The target is the hydrogenase maturation factor HypA from Sporomusaceae.

Target sequence: MHEMAIAQSILDIVLQTAADHGATRVNTIKLLIGEMTQIVPQSLEFGFTTLAAGTIAQHASLQIKIVPAQGKCNQCGYQFHIQCFMFSCPDCHSISIEILSGRELLVDALEVE

Starting minibinder sequence: RVYESEYRDENGEIRGRARVLEKPGGRKYIRFRLPLSQHKGHPFRWFPRDLTPEEEEEVEEELEEELEEEEEEEEEEEQ

This is the structural model for those sequences.
């Protein structure tokens, strides 16, 4: 994933949402980003600031919440945090793992005026 | 004070909803949890929808509790 393309998508959503709600300034943007996306928050913030220049979101604060990666074994049902390079259930060693969270990439909320 | 908005695509189909809390000073808190994948190349608009008094009370309480929880998390980090 490229952080600049992600920042552009976020900006498009923010500007349209703010405009449709009659806002003249975006103060805060709350994002939920799954840790499996491997998005670097600082790079995303830089890209967003660059793209937002001259818009009503130019000075908005990005509040990024990282969502932990959680998995469930399809064979035994054990739920666990997915670690880097983990390919199997830590309990029964099955490689059949369902990803419950950690892939989120969404705009959660805005604060505007 | 509290209302909803509906995210509608170019065909007028509802693809999402937002909850809006108007705060003192003309500020608004808009909660909508929109995945970037749902936005991919689609024109979209948000359209306000009035809530019943029961819905207004329920939604206002939920949003205020959510905001209070976020403020508590920020204070704990500063300590």
């Amino acid at each position: 994933m490229h952080e600049m393309a992600i920042a552009q998508s976020i900006l498009d959503i923010v500007l349209q949402t703010a405009a449709d709600h009659g806002a003249t300034r975006v103060n805060t943007i709350k994002l939920l980003i799954g840790e499996m996306t491997q998005i670097v928050p600082q790079s995303l913030e830089f890209g967003f600031t660059t793209l937002a220049a001259g818009t009503i979101a130019q000075h908005a604060s990005l509040q990024i919440k990282i969502v932990p990666a959680q998995g469930k074994c399809n064979q035994c049902g054990y739920q666990f945090h997915i670690q880097c390079f983990m390919f199997s259930c830590p309990d029964c060693h099955s490689i059949s793992i369902e990803i419950l969270s950690g892939r989120e990439l969404l705009v959660d909320a805005l604060e505007v005026e | 004070r509290v209302y909803e908005s509906e995210y509608r695509d170019e065909n007028g189909e509802i693809r999402g909803r937002a909850r809006v809390l108007e705060k003192p000073g003309g500020r608004k808190y808009i909660r909508f949890r929109l995945p970037l994948s749902q936005h991919k190349g689609h024109p979209f608009r948000w359209f306000p929808r009035d809530l019943t008094p029961e819905e207004e009370e329920e939604v206002e309480e939920e949003l205020e509790e959510e905001l209070e929880e976020e403020e508590e998390e920020e204070e704990e980090e500063e300590q």

Every structure and every effect on binding described here comes from computation, not from experiment.

Problem: Would I30->M/F32->W/L36->I be a step backward for this binder?

Solution: Yes, predicted binding worsens. The binder's M30 adds a contact with target L110, but W32 loses the target's I13 and A109, and I36 trades I6 for V107. Binder R33 also loses its backbone hydrogen bonds to target V107 and D108. All three mutations are hydrophobic, so shape may be the trouble, though none can be blamed alone. The starting sequence remains the working design.

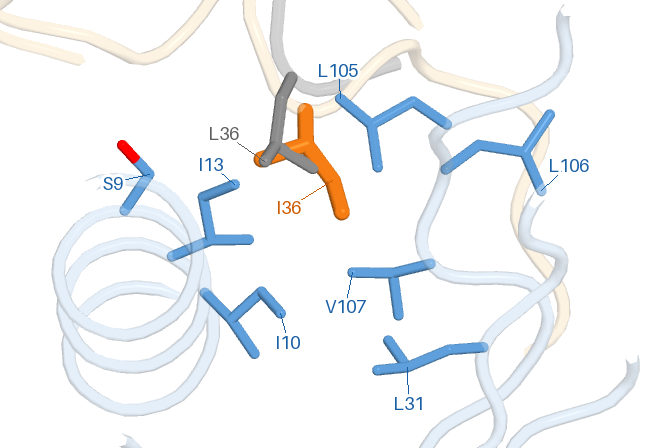
L36->I near target S9, I10, I13 and L105 to V107, with the old side chain gray, the new one orange and target residues blue. Dashes in these pictures mark polar contacts in a single prediction; the text counts only contacts that most of the models share.

Problem: How does I30->Y/R31->H/L36->V change binding to the target?

Solution: It severely erodes predicted binding. No reliable bound structure emerges, so only the old contacts offer clues. Binder I30 lies against target T17 and H21, R31 forms a salt bridge with target D108, and L36 nestles among the target's I6, I10, I13 and L105. A bulkier ring, a mostly uncharged histidine and a shorter valine could each disturb these. The mutations are dropped.

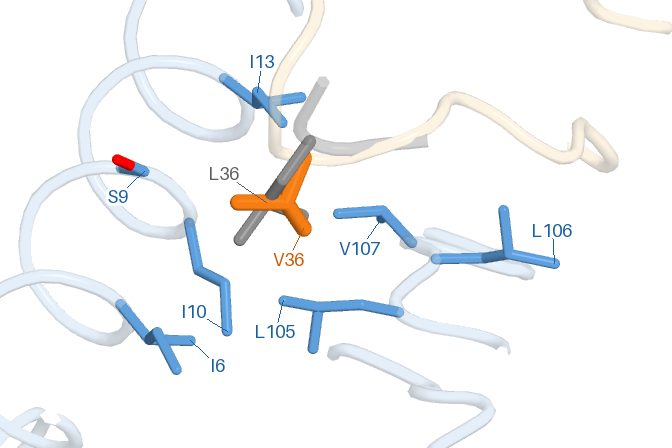
L36->V with target I6, S9, I10, I13 and L105 to V107.

Problem: Does K28->T/F32->L/F44->G make the binder–target association less stable?

Solution: No, the modelled association becomes more stable. Binder T28 gives up the lysine's hydrogen bond to the backbone of target H21 but stays paired with V112. In the following loop, L32 keeps target V107, A109 and the backbone bond to D108 while releasing I13, T17 and L110. G44 only grazes target Q16, where the phenylalanine used to rest. Lost contacts do not explain a gain, although smaller side chains might let the backbones settle together more easily. All three mutations enter the working design.

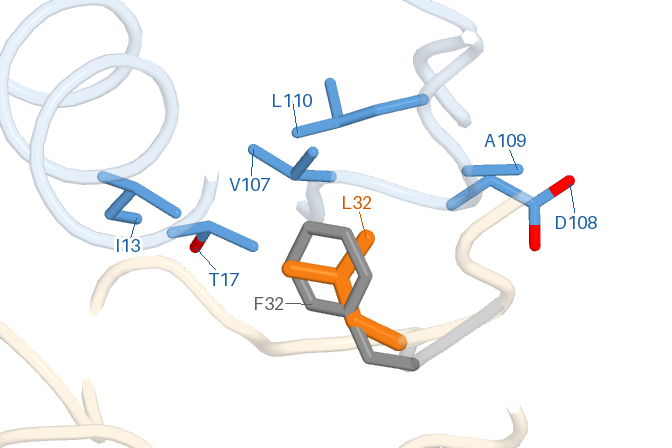
F32->L with target I13, T17 and V107 to L110.

Problem: Would the E70->F/E74->Q/E77->Q variant bind more weakly than the working design, or more strongly?

Solution: More strongly, by prediction. These positions lie on the binder's helix. E70 forms a salt bridge with target K30 but also sits near the like-charged D108. F70 instead lays its ring against the target's T28, K30 and Q63, while Q74 and Q77 merely brush the surface. Added packing and less negative charge beside an acidic target strand plausibly outweigh the lost salt bridge. The three are carried forward together.

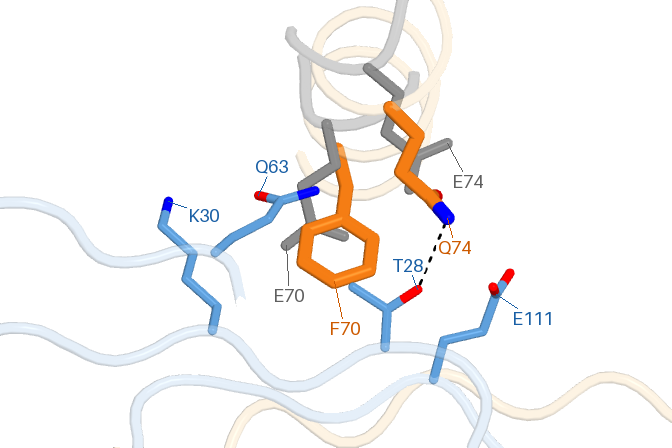
E70->F and E74->Q near target T28, K30, Q63 and E111, with the old binder laid onto the new pose.

Problem: Could P48->R cost the binder some of its grip on the target?

Solution: No, the computed grip tightens. Neither residue makes steady contact with the target from this strand position, and binder R45 even loses a salt bridge to target D20, so the contacts give no explanation. Proline lacks a backbone NH and often disrupts strands, so replacing it may help the binder's own fold. R48 joins the working design.

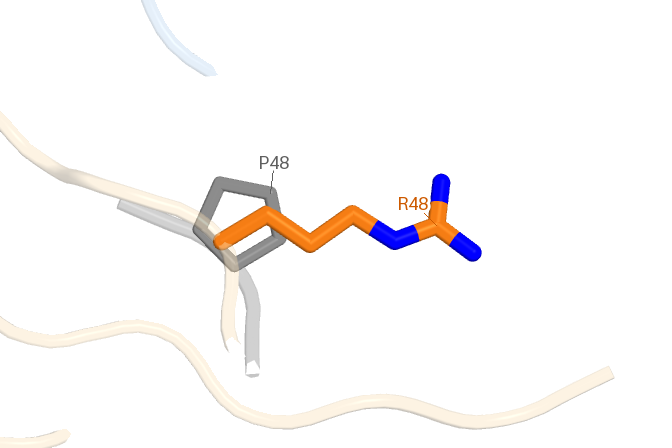
P48->R, with no target residue close enough to be drawn.

Problem: How does I30->Y/H39->S/E73->W rate as a modification to the binder?

Solution: Very harmful, the prediction says. Binder Y30 gains a hydrogen bond to target H21, but S39 keeps only target I13, giving up the histidine's packing on D12 and hydrogen bond to Q16. W73 swaps a salt bridge with target K30 for contact with Q63. The binder's S5 and T28 also lose packing near position 30, which suggests that tyrosine crowds the site. The working design stands.

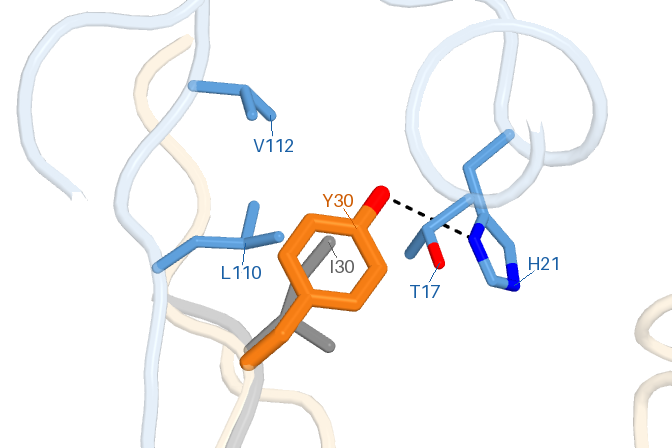
I30->Y with target T17, H21, L110 and V112.

Problem: Would V59->L set this binder back?

Solution: No, in the prediction it is more like standing still. Neither valine nor leucine at this helix position touches the target steadily, so a conservative swap has little to act on. The salt bridge from binder R45 to target D20 returns without evident benefit. V59 stays.

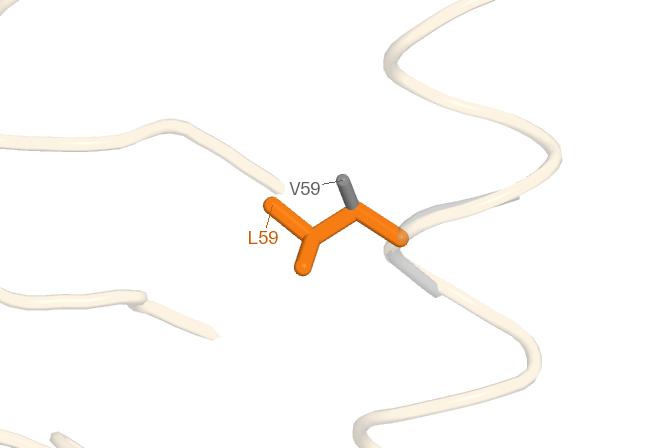
V59->L, with no target residue near enough to be shown.

Problem: Briefly, what does G26->R/L36->F/G44->D do to binding?

Solution: It erodes modelled binding. Binder R26, like the glycine, only skims target V112 and E113. F36 reaches the target's I6, I33 and V107 but leaves S9 and I13. In the working design, the G44 backbone and H39 both hydrogen-bond to target Q16, and here those bonds vanish. The ring may shift the loop, or aspartate may fit poorly where glycine sits. None of the mutations is kept.

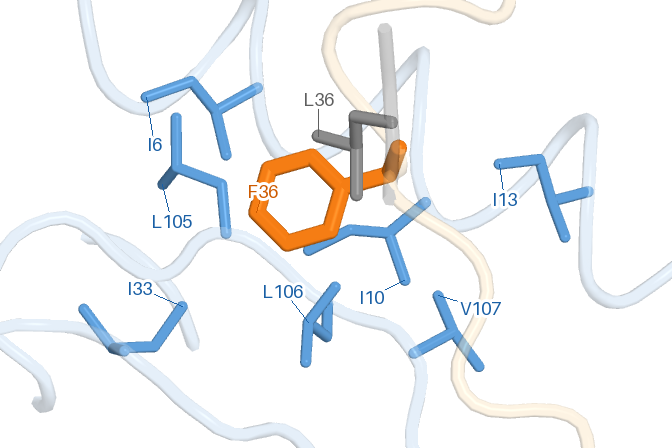
L36->F with target I6, I10, I13, I33 and L105 to V107.

Problem: Does Y3->S/Y29->I/I30->V destabilize the association?

Solution: Yes, the association is predicted to become less stable. Binder S3 no longer reaches target H21, I29 loses the tyrosine's contact with target A109, and V30 keeps H21 but loses T17. The backbone bond from position 30 to target L110 survives, so the likely cost is thinner side-chain packing around the paired strands. The working design is unchanged.

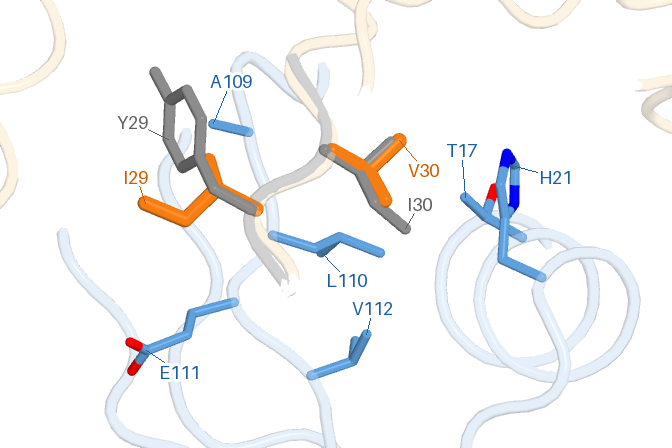
I30->V and Y29->I with target T17, H21 and A109 to V112.

Problem: Would the Y7->D/R33->E/L34->Y variant bind more weakly or more strongly than the working design?

Solution: More weakly, according to the model. Binder D7 gains a hydrogen bond to target Q16, and Y34 preserves the leucine's contacts with target I13 and V107. E33, however, loses the arginine's salt bridge with target D108 and its backbone bonds to V107 and D108. Repulsion between the acids is a plausible cause, though the mutation is not tested alone. The set is discarded.

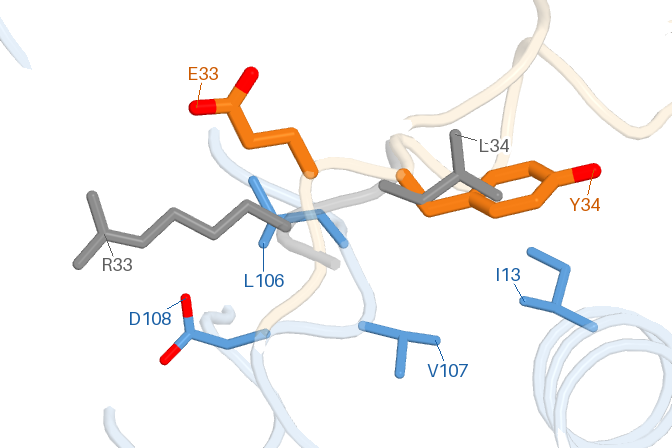
L34->Y and R33->E with target I13, L106, V107 and D108.

Problem: Could H39->F loosen the binder's hold?

Solution: Yes, the predicted hold loosens. The binder's new ring still covers target D12 and I13 and leans on Q16, but it cannot make the histidine's hydrogen bond to Q16. The bond from the binder's G44 backbone to Q16 disappears too. This single mutation suggests that the site needs a polar group as well as a flat surface. H39 stays.

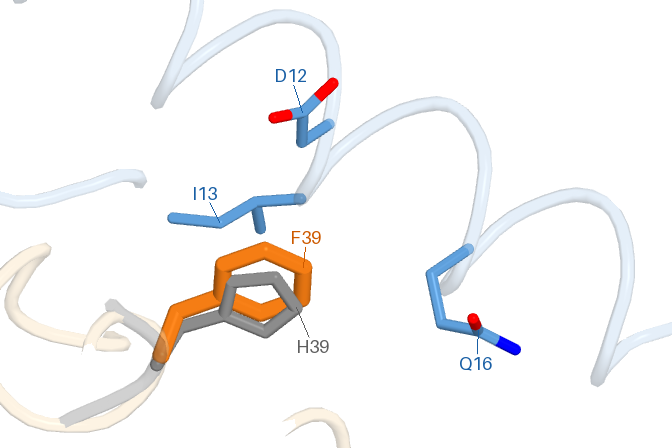
H39->F with target D12, I13 and Q16.

Problem: How would you rate L32->K/L34->W/L36->W?

Solution: Highly harmful to expected binding. Binder K32 leaves target V107 and A109 for D108, and W34 has no steady contact. W36 moves toward target T17 and loses its backbone bond to L105, while binder R33 loses its backbone bonds as well. A charge and two large rings in place of the leucines appear to peel the loop off the target's strand. The leucines remain.

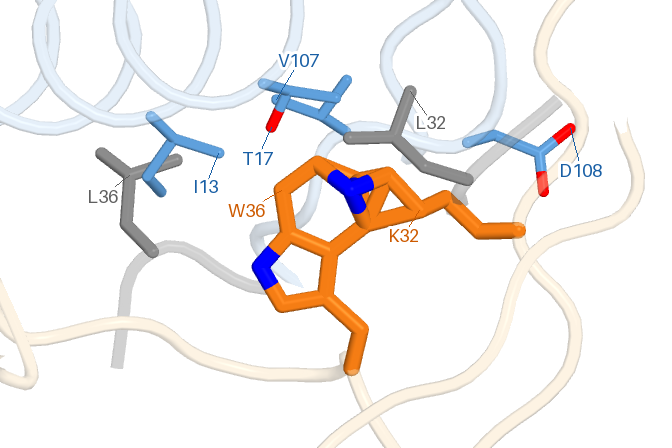
L36->W and L32->K near target I13, T17, V107 and D108, with the old binder laid onto the new pose.

Problem: Would L34->W alone be a step backward?

Solution: Yes, computed binding worsens. Binder W34 keeps the leucine's packing on target I13 and backbone bond to V107, but its neighbours suffer: L32 loses target A109, and P35 loses target L106. The large ring may be nudging the loop out of place. L34 is retained.

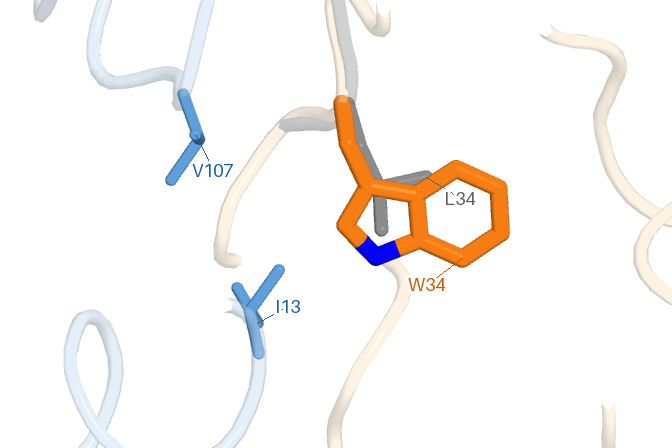
L34->W with target I13 and V107.

Problem: In short, how does R33->N change binding?

Solution: It leaves predicted binding about as it is. Binder N33 keeps the backbone bonds to target V107 and D108, replaces the salt bridge with a hydrogen bond to D108, and touches L106. Binder R31 now forms a salt bridge with D108, perhaps compensating. Positive charge at position 33 thus seems dispensable, but with no gain the working design keeps R33.

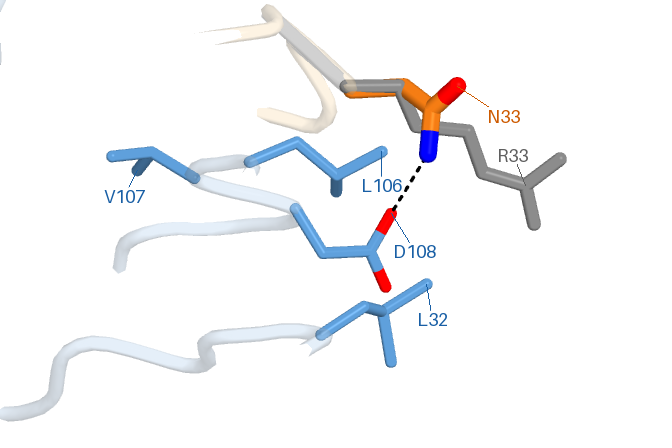
R33->N with target L32, L106, V107 and D108.

Problem: Does R33->P/L34->M/P35->S make the complex less stable?

Solution: Yes, the modelled complex is less stable. Binder P33 touches target L106 but loses the salt bridge and the backbone bonds to V107 and D108, consistent with proline having no NH to donate. M34 keeps the leucine's contacts, while S35 only grazes target L106, against which P35 rests. Binder R31 again bridges to D108, evidently without making up the loss. These mutations are left behind.

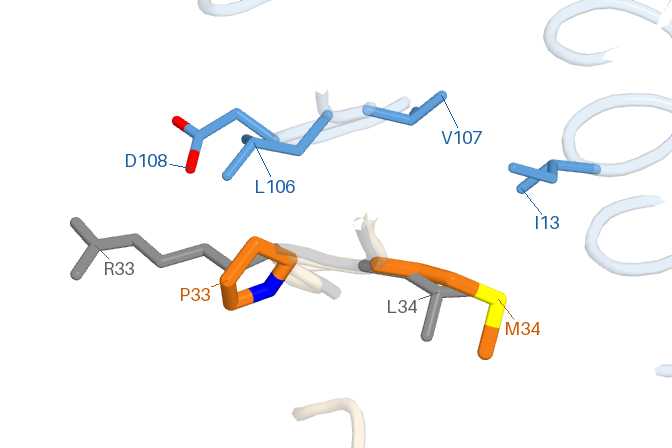
R33->P and L34->M with target I13, L106, V107 and D108.

Problem: Would the T28->K/L32->F/F70->E variant be a weaker or a stronger binder than the working design?

Solution: Weaker, by prediction. These mutations restore starting residues. Binder K28 regains its hydrogen bond to target H21, and F32 again reaches target I13, T17 and L110. E70 takes over the salt bridge to target K30 from binder E73, but gives up the ring's packing on target T28 and K30 and again lies near D108. That repulsion may contribute, and a longer list of contacts is clearly no guarantee of improvement. The working design holds.

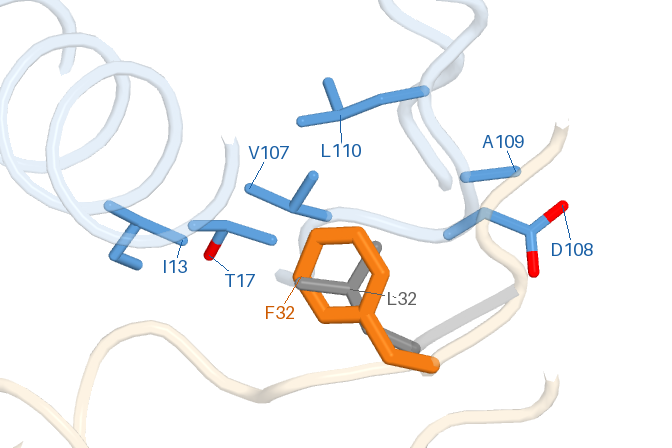
L32->F with target I13, T17 and V107 to L110.

Problem: Could R27->K/I30->L/L36->Y cost the binder some grip?

Solution: Yes, the expected grip loosens. Binder K27 touches target E113 instead of forming a salt bridge with E111, and L30 trades target T17 for V112. Y36 picks up target I6 but loses I10, I13 and L106, perhaps because its larger, polar-tipped ring suits this greasy pocket poorly. The hydrogen bonds from binder H39 and G44 to target Q16 also go. Nothing is carried forward.

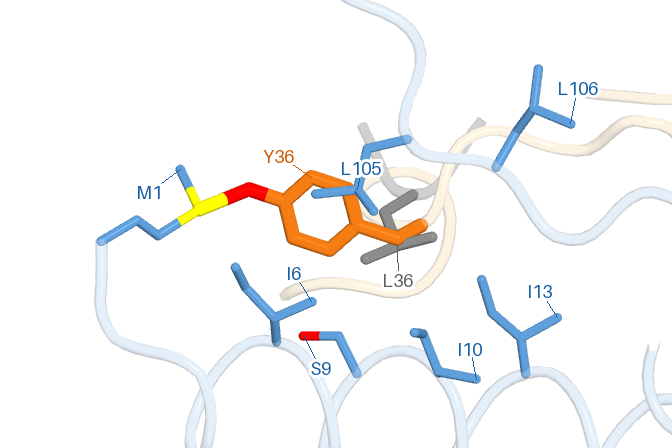
L36->Y with target M1, I6, S9, I10, I13, L105 and L106.

Problem: How does L34->M rate on its own?

Solution: Neutral, as far as the prediction can tell. Binder M34 keeps the packing on target I13 and the backbone bond to V107. Nearby, binder L32 gains target T17 and L36 gains I6, while P35 loses L106. Flexible and close to leucine in size, methionine seems to fit where tryptophan does not. L34 stays.

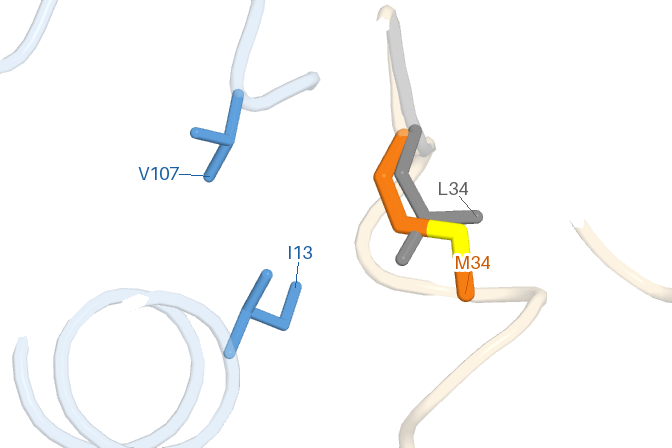
L34->M with target I13 and V107.

The best design overall carries K28->T/F32->L/F44->G/P48->R/E70->F/E74->Q/E77->Q and is predicted to bind far better than the starting one.

Final sequence: RVYESEYRDENGEIRGRARVLEKPGGRTYIRLRLPLSQHKGHPGRWFRRDLTPEEEEEVEEELEEELEEFEEEQEEQEQ

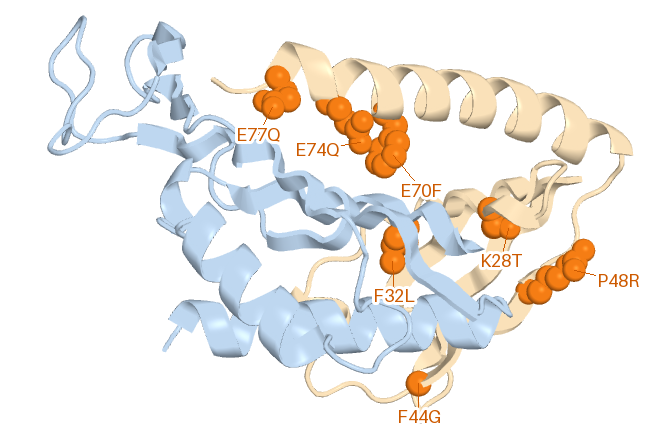
The whole final complex, with the target pale blue, the binder pale orange and the side chains that differ from the start as orange spheres.

What the predictions favor against HypA is a binder whose residues 28 to 36 pair, backbone to backbone, with the target's strand from L105 to V112. Along that stretch they favor medium-sized aliphatic side chains: isoleucine at 30 against target T17 and H21, leucine at 32 against V107 and A109, leucine or methionine at 34 against I13, and leucine at 36 among I10, I13 and L105. Every design that replaces I30 or L36 fares worse, though always alongside other mutations. Binder position 33 suits arginine or asparagine, which keep the backbone bonds and engage target D108.

Around this core, the predictions favor a hydrogen-bonding ring at binder position 39 and glycine at 44, both facing target Q16. Binder Y3, S5 and W46 meet target H21, with W46 also covering T17 and D20. On the binder's helix, the favored arrangement has phenylalanine at 70, glutamine at 74 and 77, and E73 paired with target K30. Away from the interface, arginine is preferred to proline at 48. The things to avoid are tryptophan at 34, phenylalanine at 39 and, on the evidence of combined mutations, large rings at 30 or 36, proline at 33 and acidic side chains close to target D108.